The target was a STAS domain-containing protein from Nocardia. Its site consisted of a largely hydrophobic surface formed by helices and neighbouring loops, with charged side chains around it.

Target sequence: MANQVSPRRPRMSRRLLSHNHPPSNTGVFAHGQLRIRGETPRPGLRLLTVLGELDLATSPLLDRVVRDSERIPAMVVDMSEVAFLGFAGVDVLVRAAERADDGRRRFAVVVSTRPTQRAFELTGAYAWIGCYPRLDMALRAVAE

The starting design was a three-helix minibinder of 63 residues: SEELKKLLEEAIEEIKESKAKGSDARENLEALYKISQRMKKANKPVSPEQEAIYDYFEKLFKQ

In silico complex, binder last:
């Protein structure tokens, strides 16, 4: 069946109107002081590079971007450029790790700065989440 | 112990820093409480120091 879309529909394509387009090789998501760059370096591996501040106001963006990528069987969240990590941000990551375990997906986080290490220490999140001081180590940990 | 005092002081400072960034202290306490409940439900091992942190802040959250 020819899907003849009306060629004169408004130029409101899904791609132009959505910050939550399907996972692709590259995308940038932003809210407030938080930026997230999403990449798929190879099939089956999602890399989320997180920059700026994760607090109560910005953590919902991370939650959304992680959830939108969870059909991919391996994920790394690189926090090496995160300047502030509040407990709401840690809660997002703990919930993501729990869902990954339930779904038998590989999940790792790069934790390399004192603010992110402190937040993980204070919350006890290291018991739940595979954390690595460098991106190359996290990428190896989620590779089969 | 001295380790517990240090951890409690750091957790209090984190809550203060979050408030300076516009986060409500109660929402931070709620986030910590939710994390602690997930750890208990999953039977994750926690040190006595971490358990004391959870207990202290849980009481603050429930006030």
């Amino acid at each position: 069946m020819a899907n003849q879309v009306s060629p004169r529909r408004p130029r409101m394509s899904r791609r132009l109107l959505s910050h939550n387009h399907p996972p692709s090789n590259t995308g940038v998501f932003a809210h407030g002081q938080l930026r997230i760059r999403g990449e798929t370096p190879r099939p089956g591996l999602r890399l989320l590079t997180v920059l700026g501040e994760l607090d109560l106001a910005t953590s919902p963006l991370l939650d959304r971007v992680v959830r939108d990528s969870e059909r991919i069987p391996a994920m790394v969240v690189d926090m090496s450029e995160v300047a502030f990590l509040g407990f709401a941000g840690v809660d997002v990551l703990v919930r993501a790790a729990e869902r990954a375990d339930d779904g038998r997906r590989r999940f790792a986080v790069v934790v390399s700065t004192r603010p992110t290490q402190r937040a993980f220490e204070l919350t006890g999140a290291y018991a739940w989440i595979g954390c690595y001081p460098r991106l190359d180590m996290a990428l190896r940990a989620v590779a089969e | 112990s001295e380790e517990l005092k240090k951890l409690l002081e750091e957790a209090i400072e984190e809550i203060k820093e979050s408030k300076a960034k516009g986060s409500d202290a109660r929402e931070n306490l709620e986030a910590l409480y939710k994390i602690s409940q997930r750890m208990k439900k999953a039977n994750k091992p926690v040190s006595p120091e971490q358990e004391a942190i959870y207990d202290y802040f849980e009481k603050l959250f429930k006030q």

All structures and effects on binding described here were computed, and none was measured.

In the starting model, the binder's first helix lay against target Phe84, Phe87 and Leu122. Its second helix ran from target Leu56 past Phe87 and Val90 to Trp128, and its third made hydrogen bonds to the backbone of target Leu122 and Thr123. Each step mutated the best design so far and was compared with it.

Step 1 was K21Q, in the first helix. Binder Lys21 formed a salt bridge with target Glu53 and rested against Phe84. Predicted binding was much weaker, and the variant could not be placed reliably on the target. Glutamine is shorter than lysine and uncharged, so loss of the salt bridge was a likely cause.

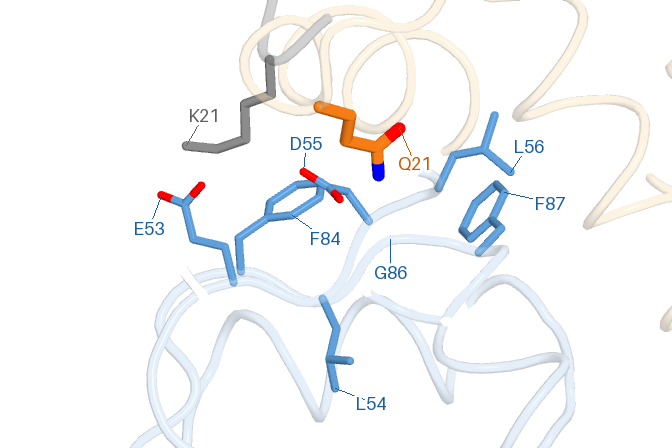
K21Q near target Glu53 and Phe84, with the old side chain in gray, the new one in orange and target residues in blue. Here and below, any dashes link polar atoms that lie close in one sampled model; the text goes by what most predictions agree on, which may be fewer bonds.

Step 2 was A11G+I35D. Binder Ala11, in the first helix, touched target Leu122, while Ile35, in the second, sat against target Val90, Asp91 and Thr123. Computed binding went down sharply, leaving no dependable model of the complex. Glycine tends to loosen a helix, and the aspartate would have put a negative charge beside target Asp91. Either could have been responsible.

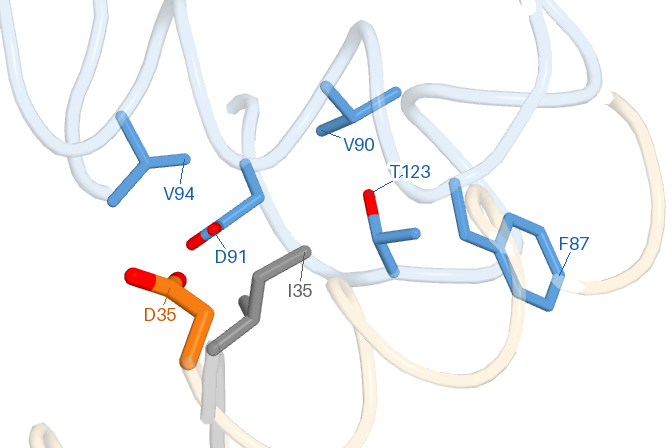
I35D overlaid on the earlier design's pose, with target Val90, Asp91 and Thr123.

Step 3, K44E, reversed a charge in the loop after the second helix, where binder Lys44 leaned on target Trp128. It was predicted to be very harmful, and the binding geometry became uncertain. Lysine offers an aromatic ring a long hydrocarbon chain and a positive charge, which glutamate probably could not replace.

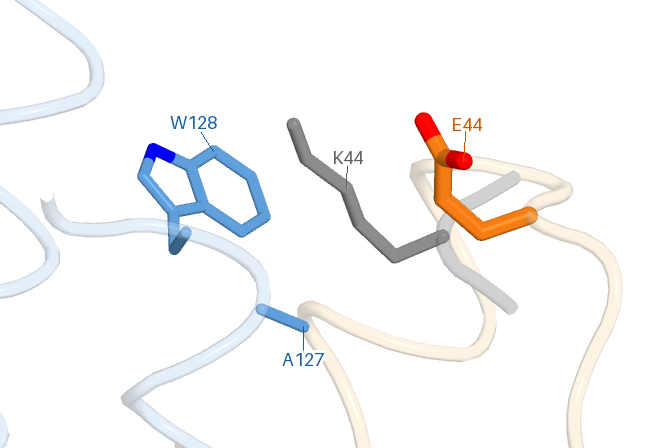
K44E overlaid on the earlier design's pose, beside target Ala127 and Trp128.

Step 4 was L32R, in the second helix. Binder Leu32 lay against target Phe87 and Thr123. The variant came out far behind in the prediction, with no trustworthy placement. A long, charged side chain presumably did not suit this mostly nonpolar spot.

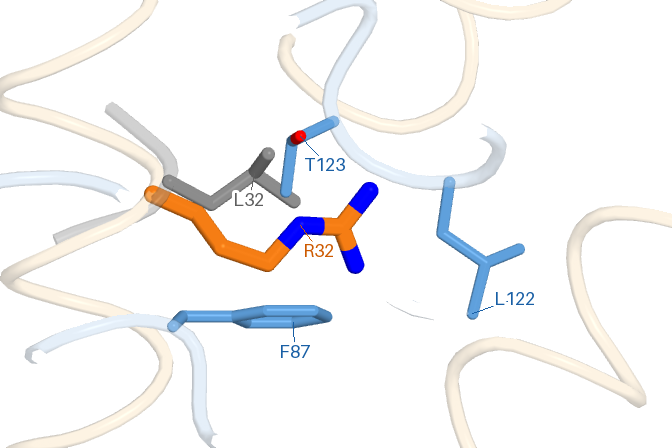
L32R with target Phe87, Leu122 and Thr123.

Step 5 was K44W+Y54L. Binder Lys44 touched target Trp128, and Tyr54, in the third helix, both contacted target Thr123 and hydrogen-bonded to its backbone. Predicted affinity decreased greatly, and the new contacts could not be assigned. Leucine has no hydroxyl to donate that bond, and tryptophan may have fitted poorly in the loop, but the two effects were not separated.

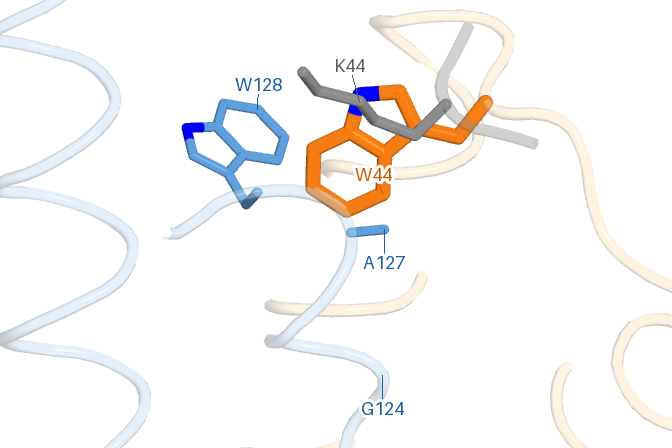
K44W overlaid on the earlier design's pose, near target Gly124, Ala127 and Trp128.

Step 6, A11K, replaced the binder alanine that touched target Leu122. Predicted binding was far weaker, with no well-defined complex. A space suited to a methyl group may have had no room for lysine. The starting design remained the best design so far.

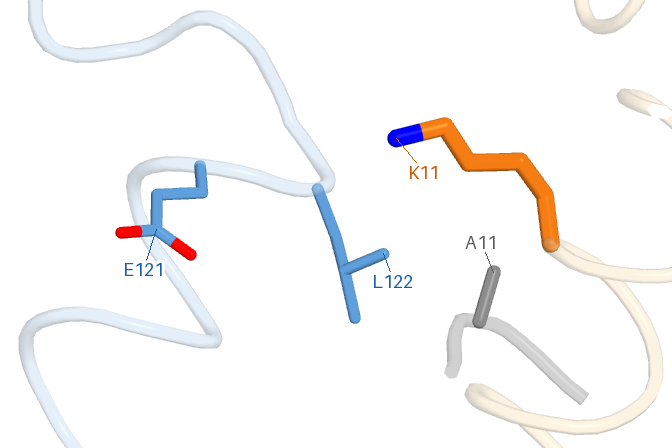
A11K beside target Glu121 and Leu122.

Step 7 was E14H+F61L. Binder Glu14, in the first helix, lay against target Phe84 and Phe87 and formed a salt bridge with Arg118. Binder Phe61, in the third helix, had no consistent contact with the target. Computed binding went up greatly, and both mutations were carried forward.

Binder His14 kept both aromatic neighbours and also reached target Leu122, while Leu61 stayed out of the interface. Binder Ser23 gained a hydrogen bond to the backbone of target Leu56, and binder Lys21 and Arg38 gained packing against target Glu53 and Val94, respectively. The salt bridges from binder positions 14 and 17 to target Arg118 were lost, as was the contact of binder Glu10 with target Leu122. A ring plausibly suited this hydrophobic patch better than a carboxylate, although F61L could have contributed through the binder's fold.

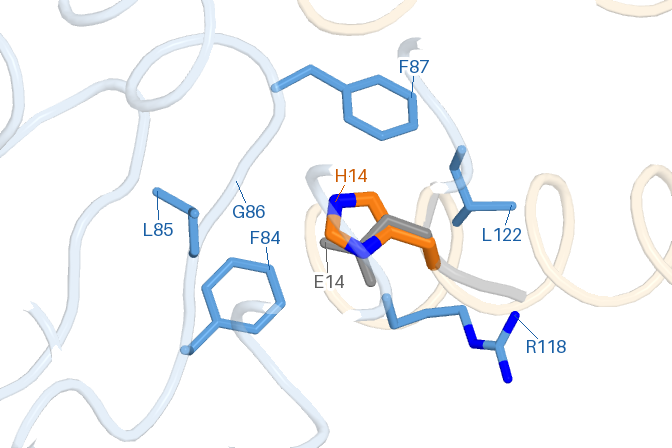
E14H among target Phe84, Phe87, Arg118 and Leu122.

Step 8 was E27Q+R38G, both in the second helix. Binder Glu27 touched target Leu56. Binder Arg38 lay along target Val94, Trp128 and the like-charged Arg95, and formed a salt bridge with Glu98. The pair was predicted to be harmful. Gln27 still touched target Leu56, but Gly38 only grazed Trp128. Losing the arginine's contacts, perhaps with some helix stability, seemed the likelier explanation, though neither mutation was tried alone.

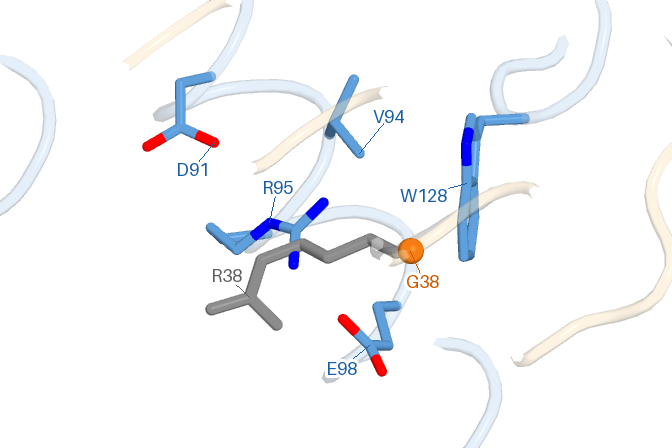
R38G with target Val94, Arg95, Glu98 and Trp128.

Step 9 was H14Y+Q50E. Binder His14 sat among target Phe84, Phe87 and Leu122. Binder Gln50, in the third helix, hydrogen-bonded to the backbone of target Leu122 and touched Gly124. Predicted affinity decreased steeply, and the model gave no reliable arrangement. Tyrosine may have been too large, and charged glutamate cannot donate a hydrogen bond to a backbone carbonyl as glutamine can. Either or both might have mattered.

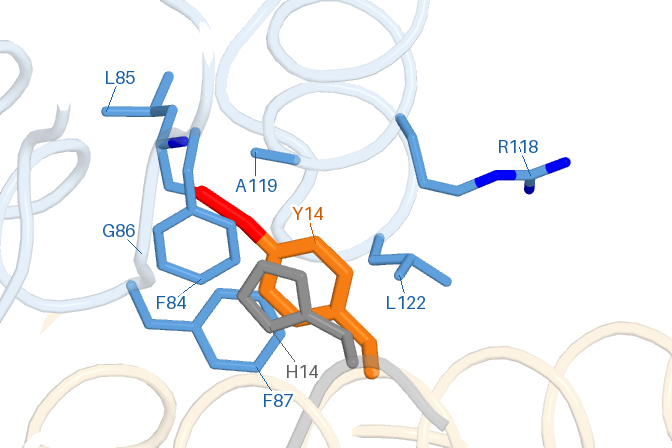
H14Y with target Phe84, Leu85, Gly86, Phe87 and Leu122.

Step 10, L29I, changed a second-helix leucine that made no consistent contact with the target. The variant came out ahead in the prediction and became the best design so far. Binder Ile29 likewise stayed out of the interface, but His14 now hydrogen-bonded to the backbone of target Leu85 and touched Gly86. Altered packing within the binder may have seated the histidine better.

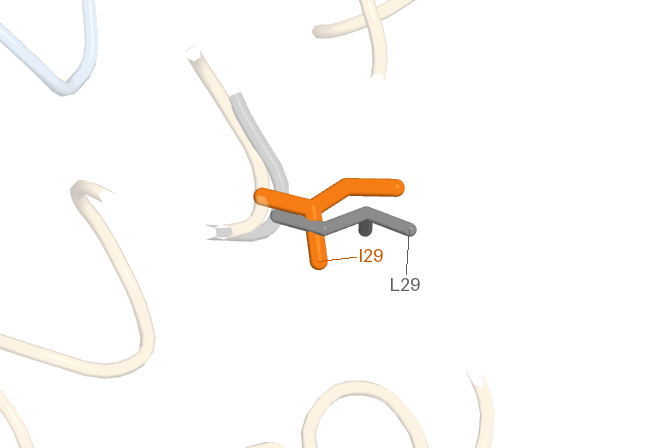
L29I in the binder, with no target residue close enough to be drawn.

Step 11 was R38L. Binder Arg38 contacted target Val94, Arg95 and Trp128 and paired with Glu98. Computed binding went down. Leu38 still met target Arg95 and Trp128 but lost Val94 and the salt bridge. Binder Met39 also left target Ala125, while binder Asn28 gained a hydrogen bond to the backbone of target Ala88. Together with step 8, this suggested that arginine's reach and pairing with Glu98 outweighed any repulsion from Arg95.

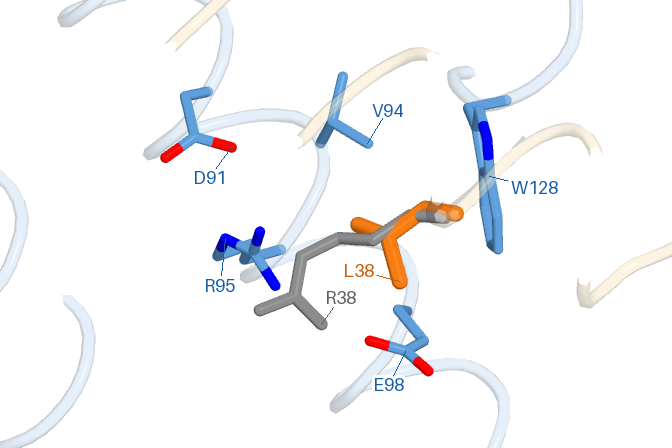
R38L beside target Val94, Arg95, Glu98 and Trp128.

Step 12, Q50F, replaced the binder glutamine that bonded to the backbone of target Leu122 and touched Gly124. It was predicted to be strongly harmful, and the binder's position was left unresolved. Phenylalanine is bulky and, like the glutamate of step 9, has no side-chain donor, which pointed to a need for that hydrogen bond.

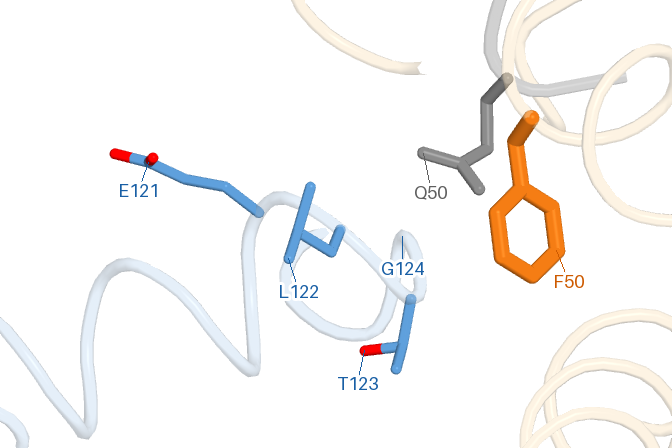
Q50F overlaid on the earlier design's pose, near target Leu122, Thr123 and Gly124.

Step 13 was I15L+N28W. In the best design so far, Ile15 of the first helix rested on target Phe87, and Asn28 of the second only brushed target Phe87 and Ala88. Predicted binding was much weaker. Binder Trp28 now lay on Phe87, while Leu15 had no lasting target contact. Binder His14, Glu27 and Leu32 lost contact with target Gly86, Leu56 and Thr123, respectively, although binder Leu7 and Glu10 found new partners. The large ring may have disturbed the fit around Phe87, but its effect could not be told apart from that of I15L.

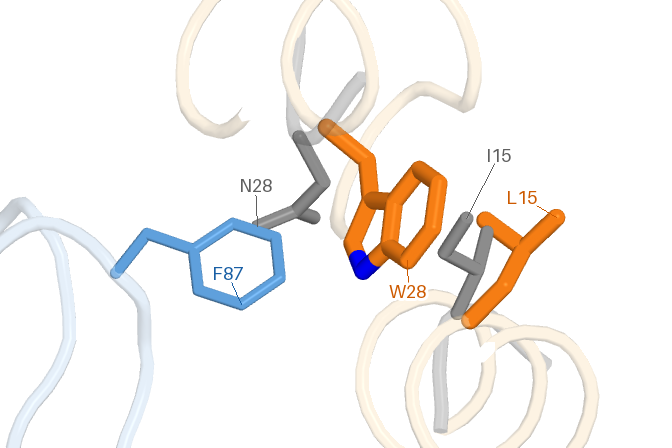
I15L+N28W around target Phe87, with the old binder overlaid on the new pose.

Step 14 was L32D, at the binder leucine lying against target Phe87 and Thr123. Computed binding went down sharply, and the binder shifted on the target. Asp32 still touched Phe87 and hydrogen-bonded to its backbone, but lost Thr123. Binder Ala31 and Ile35 made new contacts, whereas His14 lost target Leu85 and Gly86, and Ile15 lost Phe87. Since both charges had fared badly at position 32, it probably needed a hydrophobic side chain.

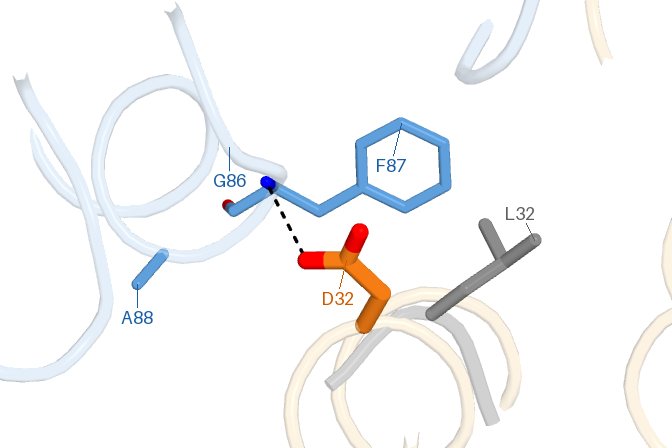
L32D near target Gly86, Phe87 and Ala88, with the old binder overlaid on the new pose.

Step 15 was I35L. Binder Ile35 contacted target Val90, Asp91 and Thr123. The variant came out far behind in the prediction. Leu35 kept those neighbours and added target Val94, and binder Asn28, Arg38 and Met39 gained contacts too. However, binder His14 again lost target Leu85 and Gly86, and Ile15 lost Phe87. The local contacts did not explain the drop, but leucine's different branching may have unseated the first helix.

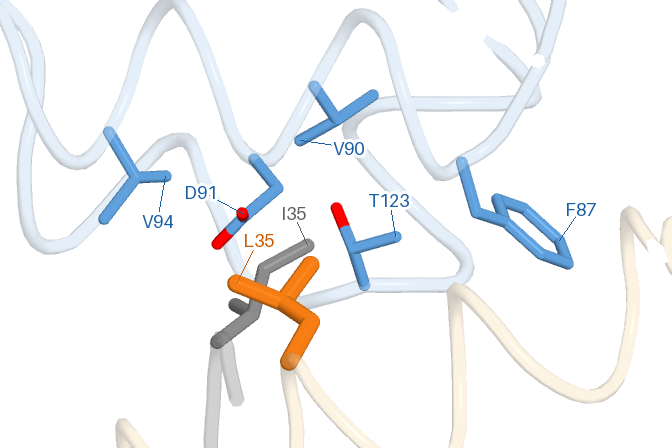
I35L among target Val90, Asp91, Val94 and Thr123.

Step 16 was E17A, in the first helix. Binder Glu17 lay against target Phe84 and, in the best design so far, once more formed a salt bridge with Arg118. Predicted affinity decreased. Ala17 scarcely reached Phe84 and could not pair with Arg118, and a new contact between binder Glu10 and that arginine apparently did not compensate.

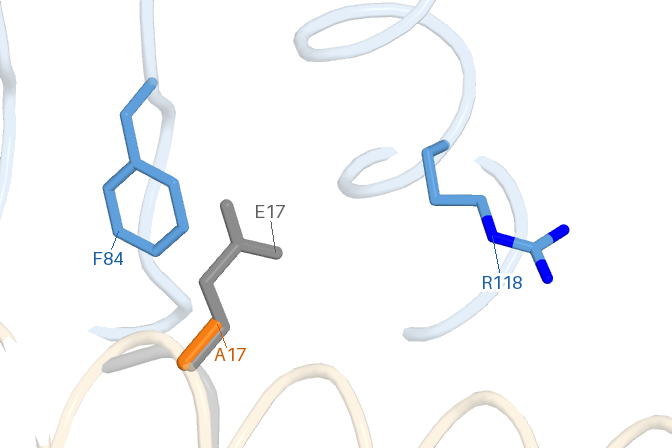
E17A beside target Phe84 and Arg118.

The best design overall carried E14H+L29I+F61L and was predicted to bind much more strongly than the start, with a confidently modelled interface.

Its sequence was: SEELKKLLEEAIEHIKESKAKGSDARENIEALYKISQRMKKANKPVSPEQEAIYDYFEKLLKQ

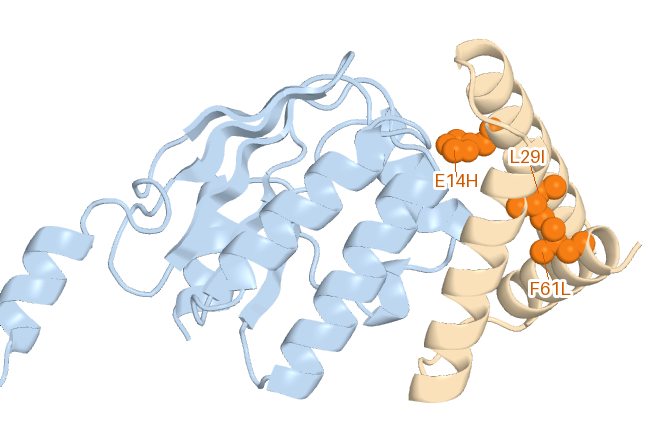
The final complex, with the target in pale blue, the binder in pale orange and the side chains of E14H+L29I+F61L as orange spheres.

Against this target, the predictions favored a first helix fitted closely to Phe84, Phe87 and Leu122. That meant a small alanine at binder position 11, a histidine at 14 reaching the backbone of target Leu85, and charged partners at 17 and 21 for target Arg118 and Glu53. In the second helix, they favored hydrophobic Leu32 and beta-branched Ile35 at the centre of the site, Ile29 outside the interface, and Arg38 reaching target Glu98. Beyond it, they favored binder Lys44 against target Trp128 and a hydrogen-bond donor for the target backbone at Gln50, and possibly at Tyr54.

The predictions disfavored charge at binder position 32, a long side chain at 11, an aromatic ring at 50 and removal of the salt bridges at 17, 21 and 38. They also disfavored variants that gained contacts elsewhere while drawing the first helix away from target Leu85, Gly86 and Phe87.